An antibody Fv against excinuclease ABC subunit C

A loop proline, next to an arginine and near a helix bearing two isoleucines, is the landmark of this site on bacterial excinuclease ABC subunit C, a DNA repair protein.

Target sequence: MFFYTYVLLSLKDKRMYTGYTSDLDLRIIQHNKGNVVSTKDRRPLKLIYYEACLSQSSALKREKYLKTTYGKRYLKNRINFEEIITQGKGSC

Starting design: VH: QVQLVQSGAEVKKPGASVKVSCKAFGYTFTAYAIHWVRQAPGQGLEWVGWIFPKKGLIKYAQKFQGRVTMTRDTSISTAYMELSRLRSDDTAVYYCARGNLLYYDGDDYVWGQGTMVTVSS VL: DIQMTQSPSSVSASVGDRVTIACRASQDISIFLNWYQQRPGKAPQLLIYAATLLDSGVPSRFSGSGSGTDFTLTINSLQPEDFATYYCQQDSGWYVTFGGGTKLEIK

Computed backbone of the complex, before any changes:
């Protein structure tokens, strides 16, 4: 059974949210349906990164790290946010 | 290219059940929700519920709870809506529509052609 | 349940007119409001999502505005093909609701 450390990008404020879950699809749906208090007002949210491993404690430790200044720098160096934002299908 | 094709018109008596199918083409069926929406003759749109095929997650409108069952067969990219204990005010066109639950990019609502269900004695 | 109230229920207008349709939610739905156009005998078609964003291929004479509880669809320079019924729809949570519709008729 895999455990996930994941990162969402708020399309409203362009800032990241880092979390942990054992069911990634359900958790993303919960975020965008307004069931997560910390992200309800930051919707819509886009999954931009995740890591999966077989250790729950390792996934939780990784979540903690990615929330630090160093972890956020790692994510900014790894992920092209502008490319992700412009991958939408609309023509506005 | 993205298309939803629904089963044909049905005529039913009160108390019977109806099962409407919605076959998806041109996209990854499991990646998007399927909504069911009905419209009685001369009336507005009424949401029945949605199903997320990948997880089998389902939500029904309160009005239909206990009478509606939504299912899917991912091997043939087909969603189903079954409505039981039919009554005359269930006479409507039933639509399926694709929606996005995982990635909010907004422009992927594709509608089927509709299925007329007539309930009369 | 989140109720969606559309006004007016019908409107008559001439080609070239500016038409405004209102939609009010019974509670805060943020930007999670869609607008649909339905021509007689046809399935609805998405016009606007996220309150203000035009769906692909929708003419620029259509625009949406608002957030929270009060939303507006505006059609600038009405065209003959714009005769239809317009619906607002919220999807801010697990459950979806539609407005009652606004029928747009030509004079």
């Amino acid at each position: 059974m895999f455990f996930y450390t994941y990162v969402l990008l708020s399309l409203k404020d362009k800032r990241m949210y880092t979390g942990y879950t054992s069911d990634l699809d359900l958790r993303i749906i919960q975020h965008n349906k307004g069931n997560v208090v910390s992200t309800k007002d930051r919707r819509p949210l886009k999954l931009i990164y995740y890591e999966a491993c077989l250790s729950q404690s390792s996934a939780l430790k990784r979540e903690k790290y990615l929330k630090t200044t160093y972890g956020k720098r790692y994510l900014k160096n790894r992920i092209n946010f502008e490319e992700i934002i412009t991958q939408g299908k609309g023509s506005c | 290219q993205v298309q939803l094709v629904q089963s044909g018109a049905e005529v039913k008596k009160p108390g019977a059940s109806v099962k409407v199918s919605c076959k998806a083409f041109g996209y990854t069926f499991t990646a998007y929700a399927i909504h069911w929406v009905r419209q009685a003759p001369g009336q507005g749109l009424e949401w029945v519920g949605w199903i997320f095929p990948k997880k089998g997650l389902i939500k029904y409108a309160q009005k239909f709870q206990g009478r509606v069952t939504m299912t899917r067969d991912t091997s043939i990219s087909t969603a189903y809506m079954e409505l039981s204990r039919l009554r005359s005010d269930d006479t409507a066109v039933y639509y399926c529509a694709r929606g996005n639950l995982l990635y909010y990019d907004g422009d992927d609502y594709v509608w089927g052609q509709g299925t007329m269900v007539t309930v009369s004695s | 349940d989140i109720q969606m109230t559309q006004s007016p229920s019908s409107v008559s207008a001439s080609v070239g007119d500016r038409v405004t349709i209102a939609c009010r939610a019974s509670q805060d739905i943020s930007i999670f409001l869609n607008w649909y156009q339905q021509r007689p005998g046809k399935a609805p078609q998405l016009l606007i999502y996220a309150a203000t964003l035009l769906d692909s291929g929708v003419p620029s004479r259509f625009s949406g505005s608002g957030s929270g509880t009060d939303f507006t669809l505006t059609i600038n320079s009405l065209q003959p093909e714009d005769f239809a019924t317009y619906y607002c729809q919220q999807d801010s949570g697990w459950y979806v609701t539609f407005g009652g519709g606004t029928k747009l008729e030509i004079k």

Every structure and binding change here is computed, and none is measured. Numbering is sequential along each chain and follows no antibody scheme.

The starting design is the first lead. Heavy-chain Y104 and light-chain I31 and F32 gather around target P44, while heavy-chain F52, L101 and L102 and light-chain W94 meet target I29 on the helix. Heavy-chain K54 and K55 pair with target D25 and D23, respectively.

Round 1. Consider heavy-chain Y104N with light-chain G93N, which is predicted to worsen binding greatly. In the current lead, the CDR-H3 tyrosine rests on target P44 and the CDR-L3 glycine makes a backbone hydrogen bond to target K33. The variant cannot be placed reliably, so its contacts are unknown. Losing either the ring or glycine's backbone freedom could be responsible.

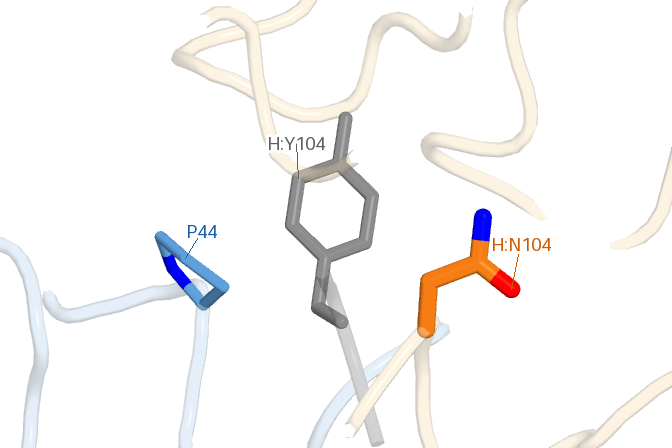
Heavy-chain Y104N beside target P44, with the old side chain gray, the new one orange and the target blue. Here and below, any dashes link polar atoms that lie close in one sampled model; the text follows the consensus of the predictions, so the two can differ.

Round 2. The binder is changed by heavy-chain Y103T, and what follows is a predicted impairment of binding. This CDR-H3 tyrosine lies against target L47, on a strand, whereas threonine finds no lasting contact, probably because it is too short. Light-chain W94 also loses touch with target Q30.

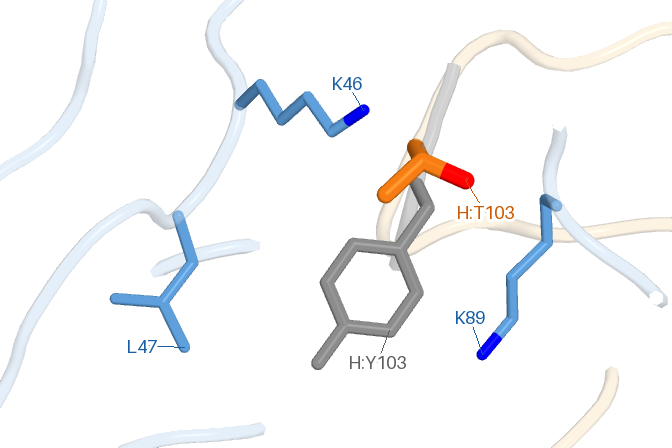
Heavy-chain Y103T with target K46, L47 and K89.

Round 3. As a variant of the current lead, heavy-chain Y32D is modelled as a weaker binder. The CDR-H1 tyrosine hydrogen-bonds to target K89, but aspartate makes no stable contact. An acid might seem a natural partner for lysine, yet this one apparently lacks the reach.

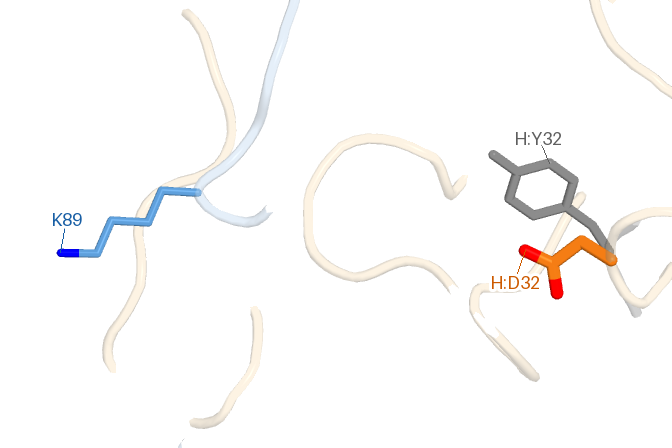
Heavy-chain Y32D with target K89.

Round 4. Consider heavy-chain L102D with light-chain L53D/G93S, which is expected to weaken binding severely. Heavy-chain L102 sits against target D25, I28 and I29, light-chain G93 bonds to target K33, and light-chain L53, in CDR-L2, has no regular partner. No dependable structure emerges for the variant complex. A carboxylate beside an aspartate and two isoleucines is a plausible culprit, though no mutation is isolated.

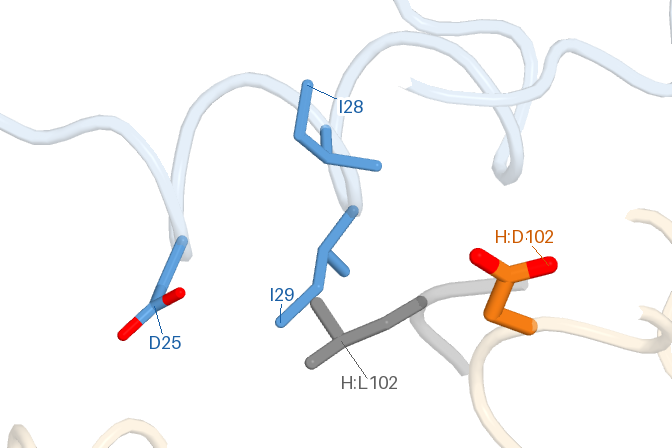
Heavy-chain L102D with target D25, I28 and I29.

Round 5. The binder is changed by heavy-chain K54G and light-chain S92D/G93N. What follows is a large computed loss of binding. The CDR-H2 lysine forms a salt bridge with target D25, and the two CDR-L3 residues make backbone hydrogen bonds to target R43 and K33. Glycine cannot keep the bridge, but the variant's placement is too uncertain to show what else goes or which mutation matters.

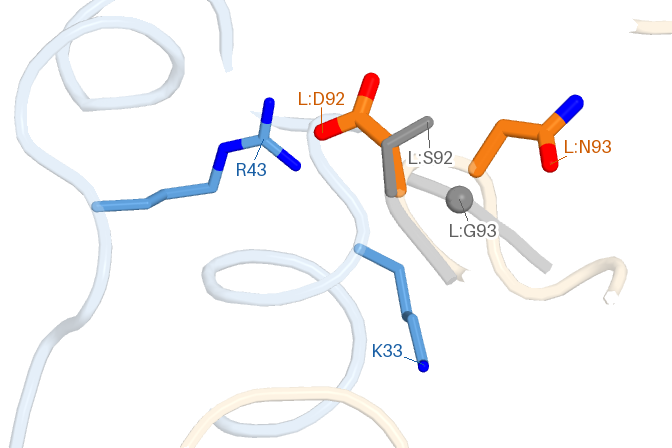
Light-chain S92D/G93N, laid onto the earlier design's pose, with target K33 and R43.

Round 6. As a variant of the current lead, heavy-chain L102M with light-chain F32Y/G93N is predicted to bind more weakly. Methionine keeps the leucine's helix contacts, and asparagine keeps the backbone bond to target K33. In CDR-L1, phenylalanine covers target R43 and P44, while tyrosine meets only R43. Uncovering the proline may contribute, although the other mutations could carry costs of their own.

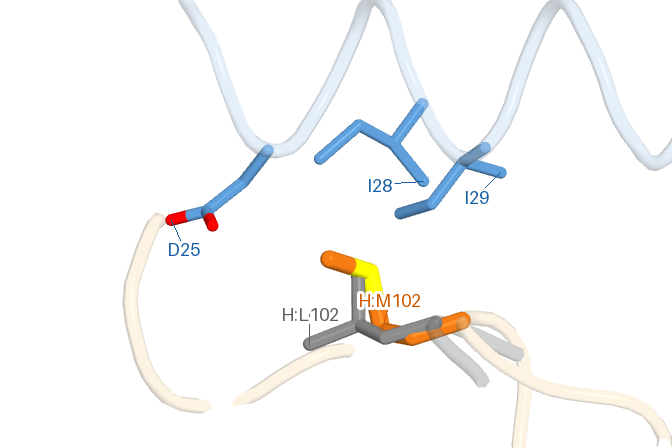
Heavy-chain L102M with target D25, I28 and I29.

Round 7. Consider light-chain F32L, which improves modelled binding. Leucine holds target R43 and P44 as phenylalanine does, but the Fv shifts. Light-chain S30 gains a hydrogen bond to target K12, light-chain I31 leans on that lysine, and light-chain A50 reaches target P44, while light-chain W94 leaves target Q30. The smaller nonpolar side chain seems to let its neighbors settle closer. This variant becomes the current lead.

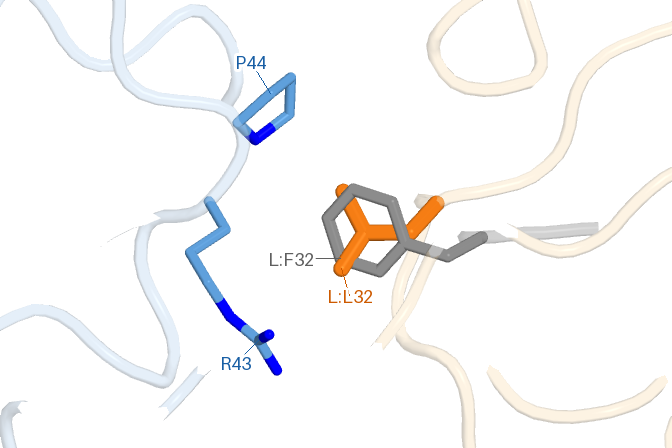
Light-chain F32L with target R43 and P44.

Round 8. The binder is changed by heavy-chain Y103F and light-chain I31P/W94M, and a severe impairment of predicted binding follows. Without its hydroxyl, the heavy-chain ring moves from target L47 to L11, L45 and K46. Proline keeps target P44 but loses K12, and methionine keeps target I29 and K33 but loses the tryptophan's packing and hydrogen bond with N35. Light-chain S30 and A50 lose their new contacts too, perhaps because proline reshapes CDR-L1. An added backbone hydrogen bond from heavy-chain L102 to target N32 evidently does not compensate.

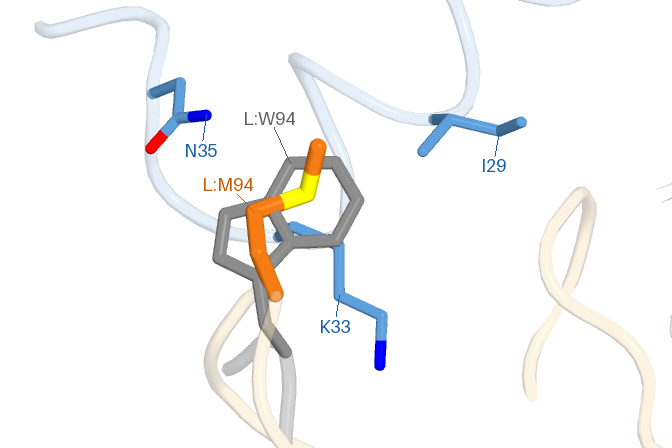
Light-chain W94M with target I29, K33 and N35.

Round 9. As a variant of the current lead, heavy-chain K55R/L101I/D108L is computed to be a stronger binder. In CDR-H2, lysine pairs only with target D23, whereas arginine bridges D23 and D25 and touches L26. In CDR-H3, residue 101 leaves target I29 and merely grazes L45 and K46, and residue 108 has no persistent contact before or after. Heavy-chain Y109 gains target G90, while heavy-chain L102 loses target D25 and I29. Arginine's broad charged group spanning both acids is an attractive but unproven explanation. All three mutations carry forward.

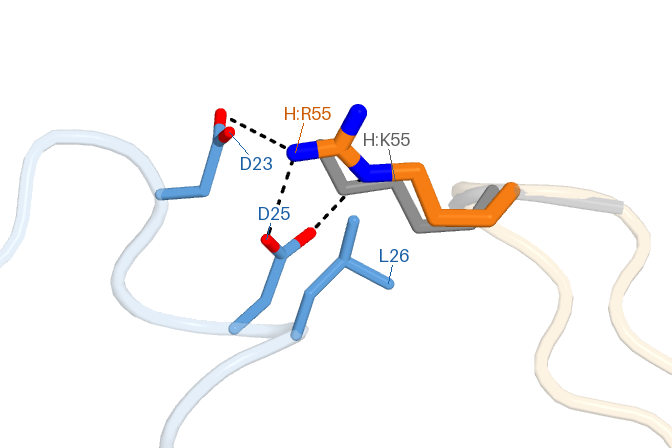
Heavy-chain K55R with target D23, D25 and L26.

Round 10. Consider light-chain L32D, which sharply worsens predicted binding. Leucine lies against target R43 and P44, but aspartate only skims them. Despite the arginine's charge, this spot appears to reward nonpolar contact with the proline ring and the arginine's carbon stem.

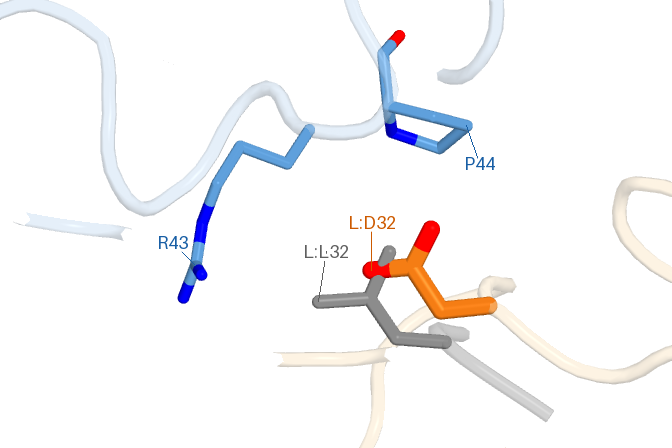
Light-chain L32D with target R43 and P44.

Round 11. The binder is changed by heavy-chain F52Y/D105T. What follows is an enhancement of modelled binding. The CDR-H2 ring stays on target D25 and I29 and adds a hydrogen bond to D25, presumably through its new hydroxyl. In CDR-H3, threonine hydrogen-bonds to target K33, where aspartate has no settled partner. Heavy-chain Y103 also regains target L47. Either mutation or both may supply the gain, and both enter the current lead.

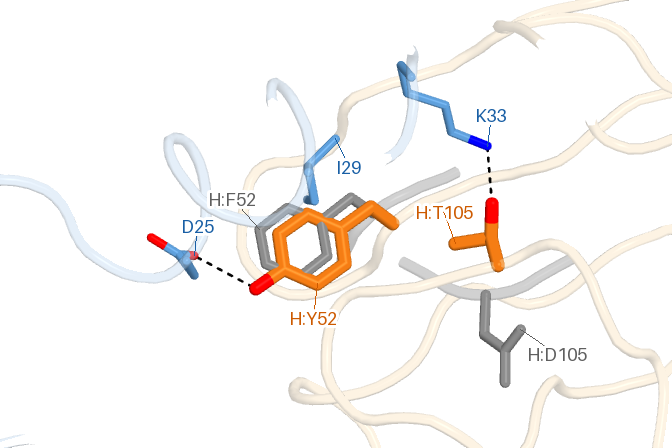
Heavy-chain F52Y/D105T with target D25, I29 and K33.

Round 12. As a variant of the current lead, heavy-chain K54G/N100D/Y109V is expected to bind about equally well. Glycine gives up the packing and salt bridge with target D25. In CDR-H3, residue 100 stays against target K89 but moves its hydrogen bond from the backbone of K89 to that of G90, while residue 109 trades target G90 for K89. The lysine may be dispensable because heavy-chain Y52 and R55 already engage target D25, or the changes may offset one another. The current lead stays.

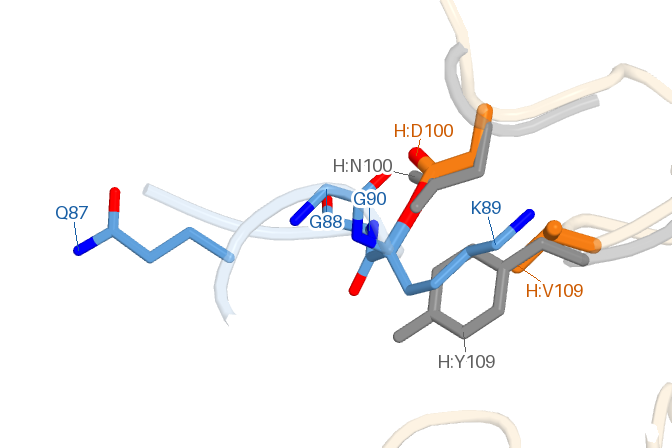
Heavy-chain N100D/Y109V with target Q87, G88, K89 and G90.

Round 13. Consider light-chain A50Y/S92W, which worsens computed binding. Tyrosine in CDR-L2 touches target P44 as alanine does. Tryptophan keeps the serine's backbone bond to target R43 and adds packing against K40 and R43, but light-chain W94 loses its packing on target N35. The extra bulk may disturb the existing fit more than it adds.

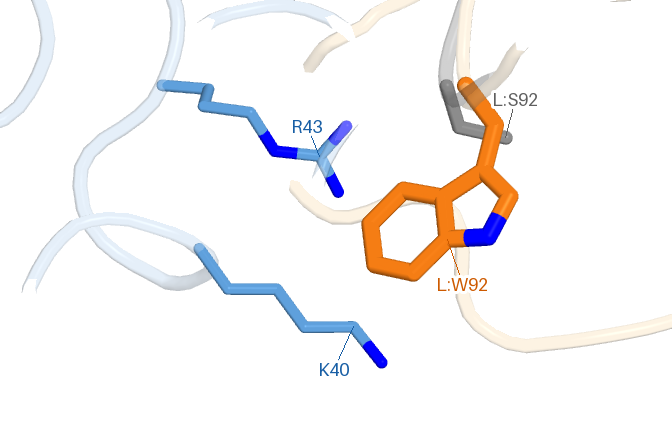
Light-chain S92W with target K40 and R43.

Round 14. The binder is changed by heavy-chain K54G and light-chain S30N, with essentially no net effect on predicted binding. Asparagine preserves the serine's hydrogen bond to target K12, and glycine again abandons target D25. This strengthens the inference that the lysine's salt bridge adds little in this background. Neither mutation is kept.

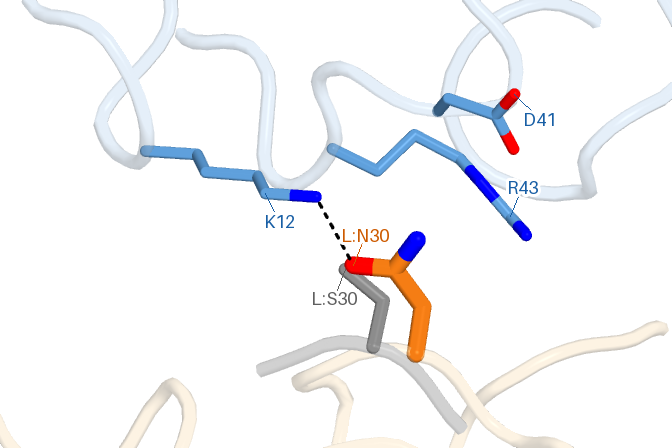
Light-chain S30N with target K12, D41 and R43.

Round 15. As a variant of the current lead, heavy-chain R55K with light-chain S30N/L32N is modelled as a far weaker binder. Lysine still pairs with target D23 and touches D25, but loses the D25 salt bridge and the L26 contact. Light-chain N32 only brushes target R43 and P44, where leucine packs. Light-chain N30 keeps its bond to target K12, adding packing there and a bond to the backbone of target D41. Since S30N appears tolerated in round 14, the other two mutations are the likelier causes.

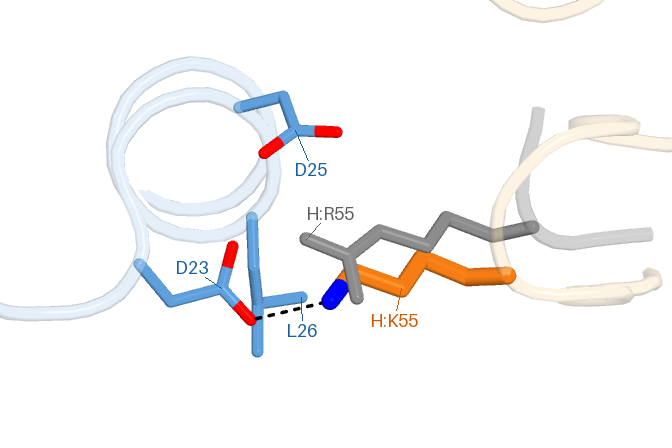
Heavy-chain R55K with target D23, D25 and L26.

The best design overall comes from round 11 and carries heavy-chain F52Y/K55R/L101I/D105T/D108L and light-chain F32L. It is predicted to bind far better than the start, and its interface is modelled with confidence.

Final design: VH: QVQLVQSGAEVKKPGASVKVSCKAFGYTFTAYAIHWVRQAPGQGLEWVGWIYPKRGLIKYAQKFQGRVTMTRDTSISTAYMELSRLRSDDTAVYYCARGNILYYTGDLYVWGQGTMVTVSS VL: DIQMTQSPSSVSASVGDRVTIACRASQDISILLNWYQQRPGKAPQLLIYAATLLDSGVPSRFSGSGSGTDFTLTINSLQPEDFATYYCQQDSGWYVTFGGGTKLEIK

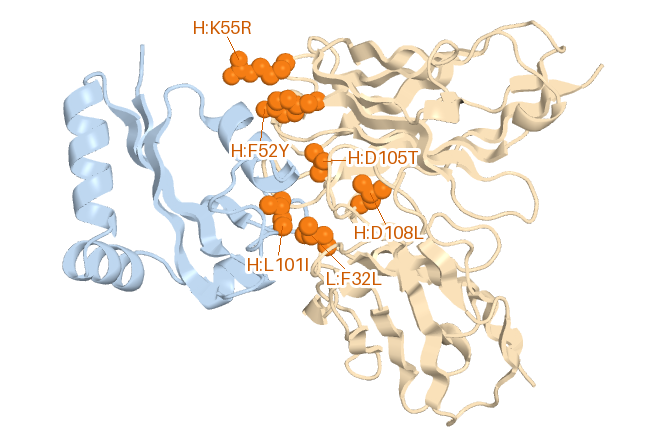
The whole final complex, with the target pale blue, the binder pale orange and side chains that differ from the start as orange spheres.

At target R43 and P44, the predictions favor a medium-sized nonpolar side chain at light-chain position 32, where leucine is the only gain traced to a single mutation. At target D23, D25 and I29, they favor heavy-chain R55 and Y52, and at target K33 the hydrogen-bonding heavy-chain T105, although each arrives with other mutations. They also favor keeping heavy-chain Y103 against target L47 and, on evidence from the starting design, heavy-chain Y32. Support for heavy-chain Y104 on target P44 and light-chain W94 across target I29, K33 and N35 rests on combined mutations. Heavy-chain K54 looks replaceable in the final design.

The predictions argue against swapping packing residues for short polar or acidic ones, even beside a positive charge. More tentatively, they disfavor added bulk at light-chain positions 50 and 92, proline at light-chain 31 and replacement of light-chain G93. What they favor overall is close nonpolar cover over the target's proline and helix, with polar groups that can reach the surrounding charges.